# Mutating a minibinder against a Pseudomonas DUF2591 protein

The target is a DUF2591 domain-containing protein from Pseudomonas. Its site is formed by strands and loops rich in aromatic residues.

Target sequence: MTDLIEVKTADLVGEQLNWSLAIAVSLNPFVSPAQYGVPARVFIQQEGMFPVRYKPAVDWLVCGPLIEKHNISLHCPQSVGDVWAAWITGGGSDIAQAGDSALQAACRTIVAVKVGLLVQVPKELQP

Starting design, a helical minibinder of 64 residues: QVDEKPFIKLLSVVEEMIETSSSKYKKEFQKIYDKVSKDFFKTGKVDEKDYDILLDLYELLKAQ

The two are predicted to dock like this:
Amino acid sequence: MTDLIEVKTADLVGEQLNWSLAIAVSLNPFVSPAQYGVPARVFIQQEGMFPVRYKPAVDWLVCGPLIEKHNISLHCPQSVGDVWAAWITGGGSDIAQAGDSALQAACRTIVAVKVGLLVQVPKELQP
Amino acid sequence: QVDEKPFIKLLSVVEEMIETSSSKYKKEFQKIYDKVSKDFFKTGKVDEKDYDILLDLYELLKAQ
Repeated sequence: MTDLIEVKTADLVGEQLNWSLAIAVSLNPFVSPAQYGVPARVFIQQEGMFPVRYKPAVDWLVCGPLIEKHNISLHCPQSVGDVWAAWITGGGSDIAQAGDSALQAACRTIVAVKVGLLVQVPKELQP
Repeated sequence: QVDEKPFIKLLSVVEEMIETSSSKYKKEFQKIYDKVSKDFFKTGKVDEKDYDILLDLYELLKAQ
């Protein structure tokens, strides 16, 4: 069991977001520690399967099905300095999330609805 | 750019892990390793895509 820190869902980035989404959708994630010149990285491993890299926050092939399954609505930036927004109809303003990308906004929204607005993440995934 | 020292260490570690592996996929792991190793020794430079491949191979071998 790694040391956990509390992070606001609205502040999740990078591997913290990848981890939190894996938890939200029950994928049994683990952290490959920082070593060999790279920072800590999130993997998933289901029983009897090979471990695979899990990065839905930047991978449309992984995140697209999640957007569809969770009925995520997306709104693109409308002017310079605007951000992406994502929400679920009827989820309330607290569930709606912003992001620097469509995937970041969508992933944060799924975490918000499944886990909440505060999440526990391994300390080693801090940027 | 990418520091070659940790990449070279990872090459050494993965080579040893494959050599001692009892996996039925040992032959396929060796093919992937040989390609990554050959790419590095051909240019002397670390390709980020090959680095990711090597790291993934490390995790696969560790999970044996």

The target's strands contribute Phe30, Ser32, Arg41 and Phe43, while its loop residues include Gln35, Tyr36, Gly37, Val38, Gly48, Phe50 and Pro51.

All structures and binding effects here are computed estimates that await experimental testing. Each trial mutates the binder, starting from the best design so far, and only improvements are carried forward.

## Trial 1: Threonine in place of Ile53

Ile53 lies in helix 3 and has no assignable contacts, because the starting design cannot be placed reliably on the target. If you substitute threonine, predicted binding stays put. The placement remains uncertain, and isoleucine stays.

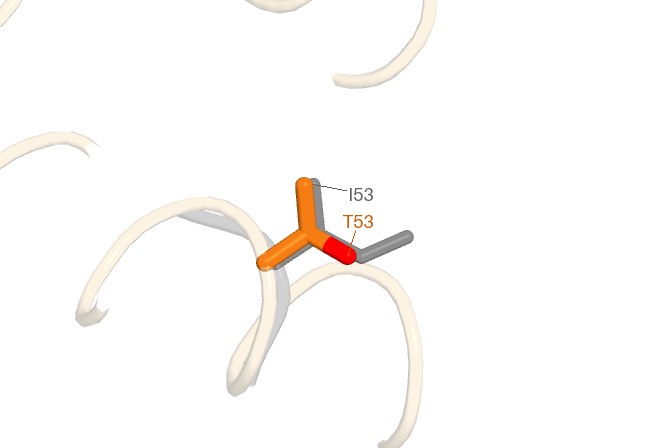
Threonine (orange) in place of Ile53 (gray), with no target residue (blue in other close-ups) near enough to draw. Here and below, any dashes link polar atoms that lie close in one sampled model; the discussion ignores those that don't recur across predictions.

## Trial 2: Leucine in place of Tyr58

Tyr58, also in helix 3, likewise has no defined partner. Following its mutation to leucine, predicted binding is enhanced. The binder now takes a definite position, with Leu58 against target Tyr36. A compact aliphatic group may fit beside that ring better than another tyrosine does. Leu58 is carried forward.

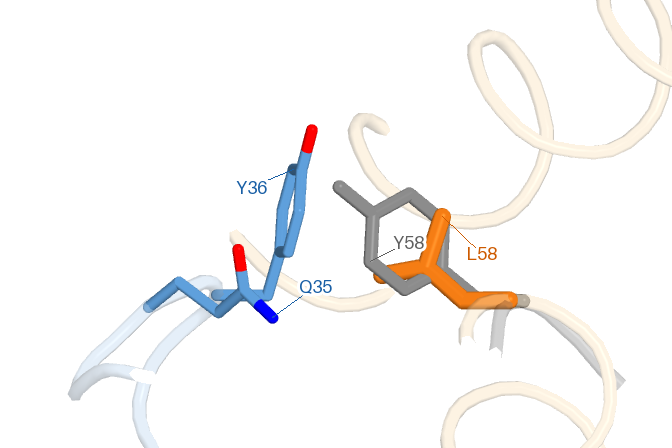
Leucine in place of Tyr58, with target Gln35 and Tyr36.

## Trial 3: Phenylalanine in place of Pro6, tyrosine in place of Lys9 and Lys62, arginine in place of Tyr51

In helix 1, Pro6 meets target Tyr36 and Gly37, and Lys9 also touches Tyr36. In helix 3, Tyr51 hydrogen-bonds to the backbone of target Tyr36 and contacts target Val38, while Lys62 grazes target Gln35. According to the prediction, these mutations make the binder far worse at holding the target. No reliable placement survives. The fit around Tyr36 is probably disrupted, although no single mutation can be blamed.

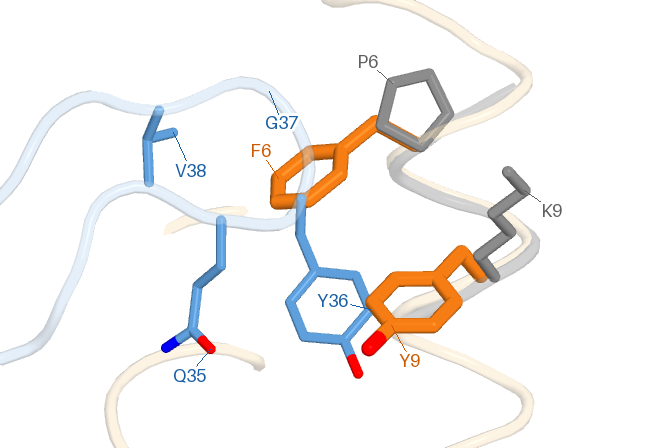
Tyrosine in place of Lys9 and phenylalanine in place of Pro6, overlaid on the earlier pose near target Tyr36 and Gly37.

## Trial 4: Arginine in place of Lys9

Lys9 rests against target Tyr36. Arginine here likely leaves complex formation about unaffected. It touches the same ring, presumably because both side chains offer a long, flexible stem.

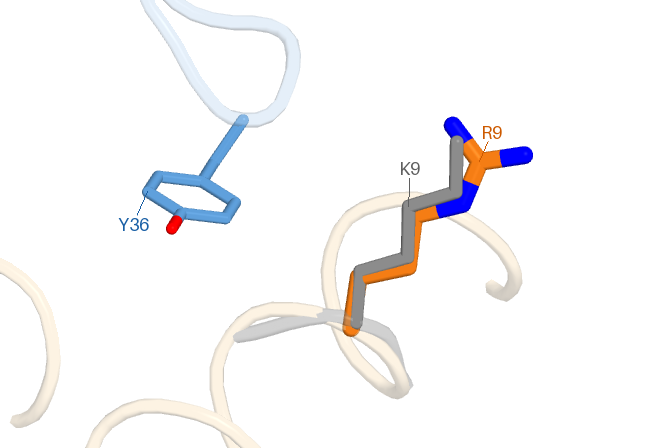
Arginine in place of Lys9, with target Tyr36.

## Trial 5: Phenylalanine in place of Tyr25

Tyr25, in a binder loop, lies against target Phe50. Set side by side, the phenylalanine variant and the best design so far are predicted to bind about equally. The ring contact persists, suggesting that the hydroxyl adds little in this design.

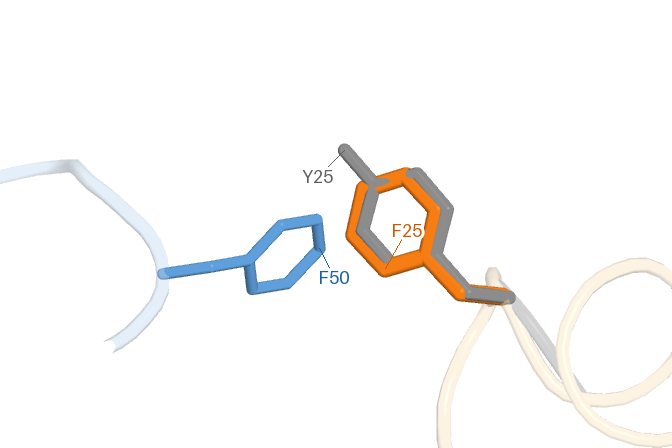
Phenylalanine in place of Tyr25, with target Phe50.

## Trial 6: Valine in place of Leu60

Leu60, in helix 3, contacts target Phe50 and Pro51. If you shorten it to valine, predicted binding goes up sharply. Val60 keeps only the Phe50 contact, but binder Phe29 in helix 2 now reaches that ring too, and binder Glu59 gains a hydrogen bond to target Gln35. The smaller side chain may let its neighbors settle closer. Val60 is carried forward.

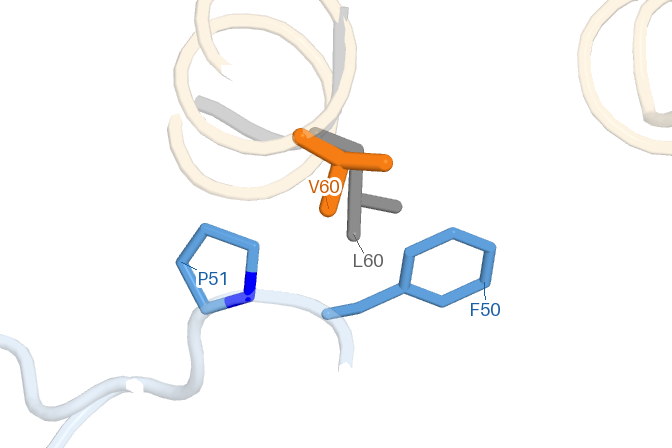
Valine in place of Leu60, with target Phe50 and Pro51.

## Trial 7: Valine in place of Glu59

Glu59, in helix 3, hydrogen-bonds to target Ser32 and Gln35 and leans on target Phe43. Following its mutation to valine, predicted binding is greatly reduced. Val59 contacts target Phe30, Phe43 and Pro51, but in this setting the nonpolar packing apparently cannot repay the lost hydrogen bonds.

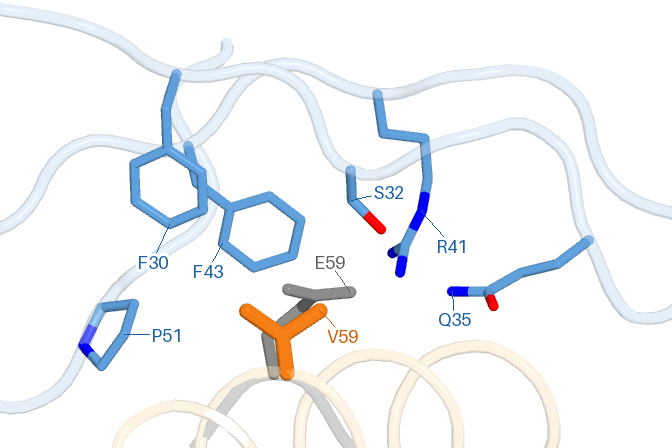
Valine in place of Glu59, with target Phe30, Ser32, Gln35, Phe43 and Pro51.

## Trial 8: Lysine in place of Ala63

Ala63, near the end of helix 3, touches target Pro51. According to the prediction, lysine makes the binder no better or worse at holding the target. Lys63 adds a contact with target Phe30, and binder Val60 now reaches Pro51, without evident benefit.

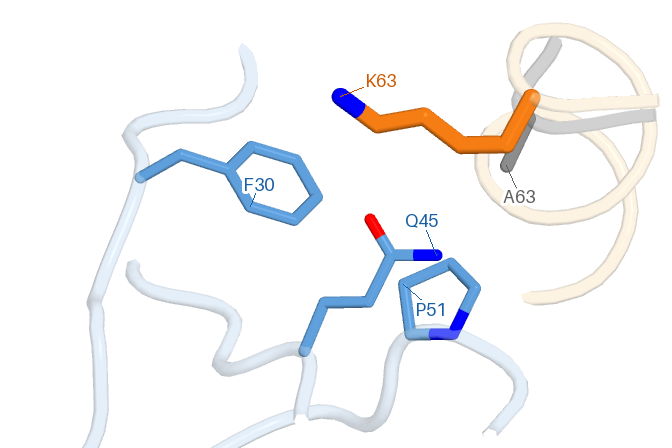
Lysine in place of Ala63, with target Phe30, Gln45 and Pro51.

## Trial 9: Glutamate in place of Pro6

Pro6 sits against target Tyr36 and Gly37. Glutamate here likely leaves complex formation essentially unchanged. It retains both contacts, so the proline ring seems dispensable. Binder Tyr51 also picks up target Val38, and binder Lys62 hydrogen-bonds to target Gln35, with no net gain.

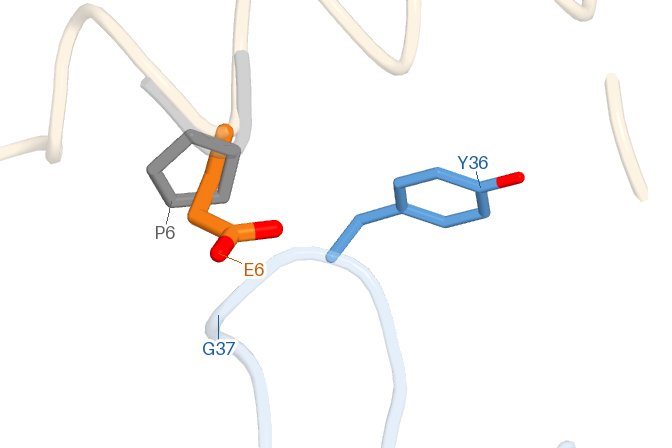
Glutamate in place of Pro6, with target Tyr36 and Gly37.

## Trial 10: Lysine in place of Val60

Val60 contacts target Phe50. Against the best design so far, the lysine variant is predicted to bind far more weakly. Lys60 touches target Phe50 and Pro51, but binder Pro6 loses target Gly37, and binder Glu59 loses its bond to target Gln35. A long, charged side chain probably suits this nonpolar patch poorly and shifts the binder.

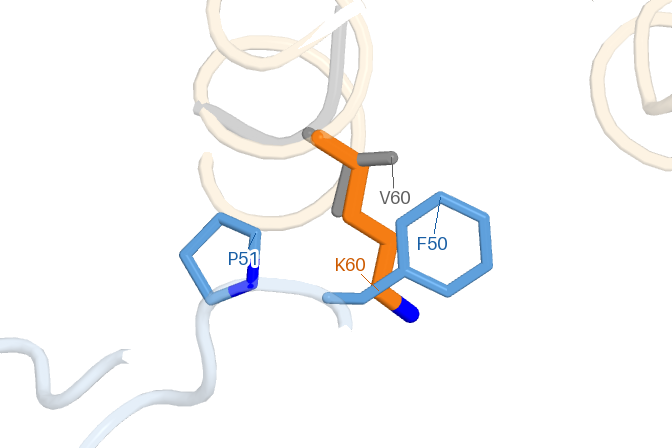
Lysine in place of Val60, with target Phe50 and Pro51.

## Trial 11: Tryptophan in place of Pro6, isoleucine in place of Leu10, tyrosine in place of Phe29, asparagine in place of Tyr51

Binder Pro6, Leu10 and Tyr51 all engage target Tyr36, while Phe29 meets target Phe50. If you make all four mutations, predicted binding goes down steeply. The binder no longer docks in a definite way. Disturbed packing around Tyr36 is a plausible cause, but the individual effects cannot be separated.

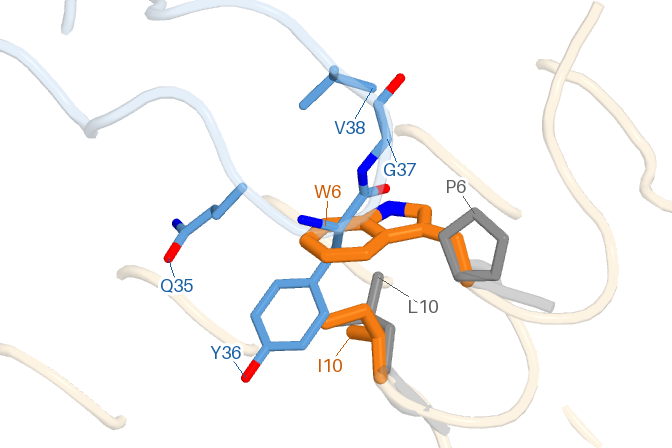
Tryptophan in place of Pro6 and isoleucine in place of Leu10, overlaid on the earlier pose near target Tyr36 and Gly37.

## Trial 12: Phenylalanine in place of Leu55

Leu55, in helix 3, touches target Val38 and Arg41. Following its mutation to phenylalanine, predicted binding is reduced. The ring contacts target Gln35, Val38 and Phe43, but binder Asp56 loses its salt bridge to Arg41, and binder Glu59 its hydrogen bond to Gln35. The added bulk seems to displace useful polar pairs.

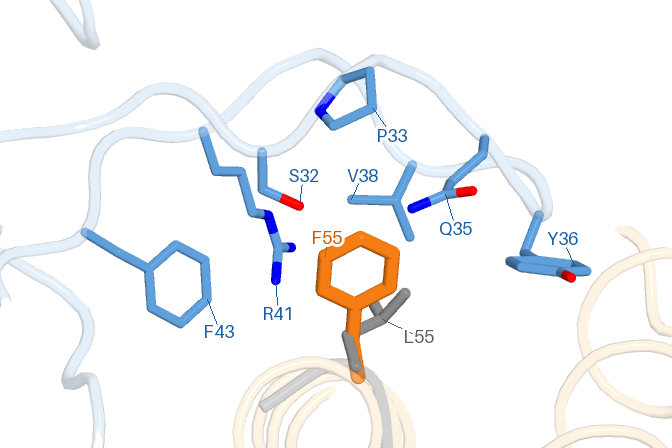
Phenylalanine in place of Leu55, with target Gln35, Val38, Arg41 and Phe43.

## Trial 13: Phenylalanine in place of Val13, tryptophan in place of Tyr51, glutamine in place of Leu58, valine in place of Ala63

Val13 in helix 1 joins Tyr51 and Leu58 around target Tyr36, and Ala63 touches target Pro51. According to the prediction, this combination makes the binder much worse at holding the target. Its position becomes uncertain. Larger rings and a polar glutamine may spoil the pocket for Tyr36, though none is tested alone.

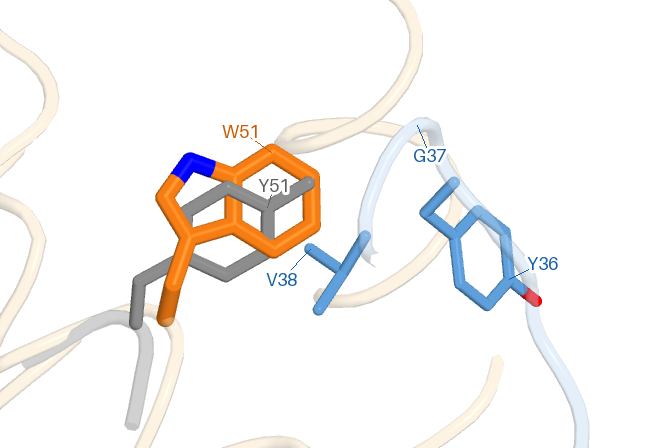
Tryptophan in place of Tyr51, with target Tyr36, Gly37 and Val38.

## Trial 14: Glutamate in place of Tyr51

Tyr51 hydrogen-bonds to the backbone of target Tyr36. Glutamate here likely disfavors complex formation strongly. Glu51 touches target Val38 but lacks the backbone bond, perhaps because a carboxylate cannot donate one. Binder Pro6 also loses target Gly37, and binder Glu59 its bond to target Gln35.

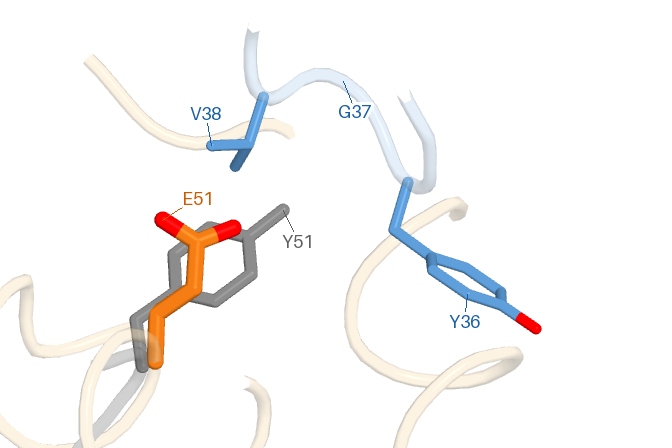
Glutamate in place of Tyr51, with target Tyr36, Gly37 and Val38.

## Trial 15: Histidine in place of Tyr51, glutamate in place of Asp52, valine in place of Glu59, alanine in place of Val60

All four positions lie in helix 3. Tyr51 bonds to the target backbone at Tyr36, Asp52 has no consistent partner, Glu59 bonds to target Ser32 and Gln35, and Val60 touches target Phe50. Against the best design so far, this variant is predicted to bind more tightly, and all four mutations are kept.

His51 preserves the backbone bond and contacts target Gly37 and Val38. Glu52 only brushes target Arg41, Val59 meets target Phe30, Phe43 and Pro51, and Ala60 retains Phe50. Elsewhere, binder Tyr25 gains a hydrogen bond to the backbone of target Gly48, Leu55 trades target Arg41 for Gln35 and Tyr36, and Pro6 leaves target Gly37.

Val59 has the same partners as in trial 7, where it is strongly unfavorable, so its own contacts cannot explain the difference. Its companions may reseat the helix, but the credit belongs to the set.

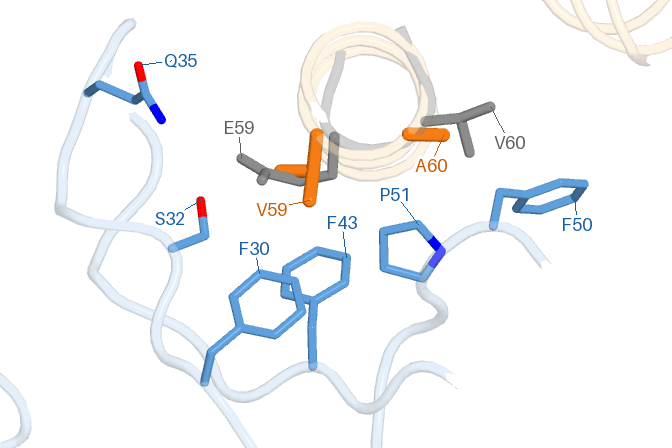
Valine in place of Glu59 and alanine in place of Val60, with target Phe30, Phe43, Phe50 and Pro51.

## Trial 16: Lysine in place of Ala63

Ala63 still touches target Pro51, now with Val59 and Ala60 as binder neighbors. If you introduce lysine here, predicted binding goes down, so alanine stays. Lys63 touches target Phe30 and Pro51, just as in the neutral trial 8, leaving the loss unexplained by contacts alone. It may crowd Val59, which now uses the same patch.

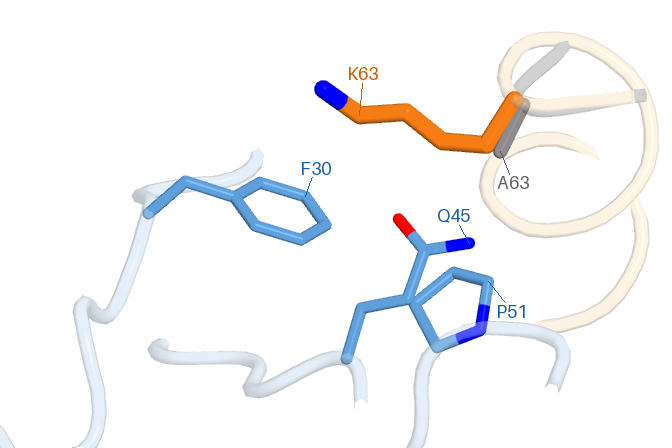
Lysine in place of Ala63, with target Phe30, Gln45 and Pro51.

## The resulting design

The best design overall comes from trial 15. It carries His51, Glu52, Leu58, Val59 and Ala60, has a confidently modelled interface, and is predicted to bind far better than the start.

Final sequence: QVDEKPFIKLLSVVEEMIETSSSKYKKEFQKIYDKVSKDFFKTGKVDEKDHEILLDLLVALKAQ

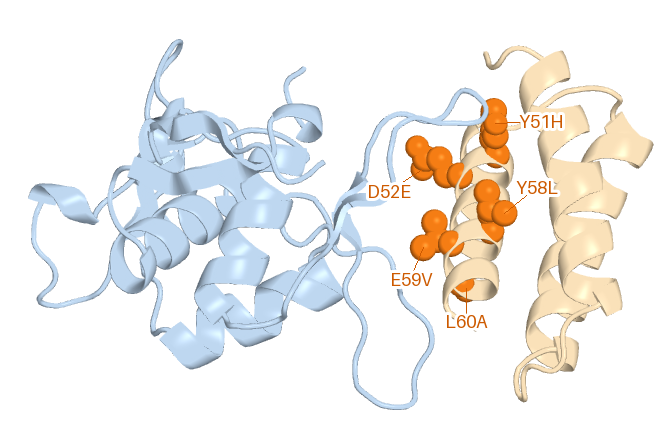
The final complex, with the target pale blue, the binder pale orange and side chains that differ from the start as orange spheres.

## What this target wants from a binder

The predictions favor a binder that grips two aromatic loop residues. Target Tyr36 is surrounded by binder Pro6, Lys9, Leu10, Val13, Leu55 and Leu58, a largely aliphatic pocket that tolerates glutamate at 6 or arginine at 9. Binder position 51 is best served by a ring that can hydrogen-bond to the Tyr36 backbone, such as tyrosine or histidine. Target Phe50 is met by aromatic rings at binder positions 25 and 29 and a small nonpolar residue at 60.

On the strands, the favored design pairs binder Asp56 with target Arg41 and covers target Phe30 and Phe43 with Val59, although that valine is favored only alongside its companion mutations. The predictions argue against glutamate at binder position 51, phenylalanine at 55, lysine at 60 and, in the final design, lysine at 63. They also discourage introducing several bulky or polar residues around target Tyr36 at once.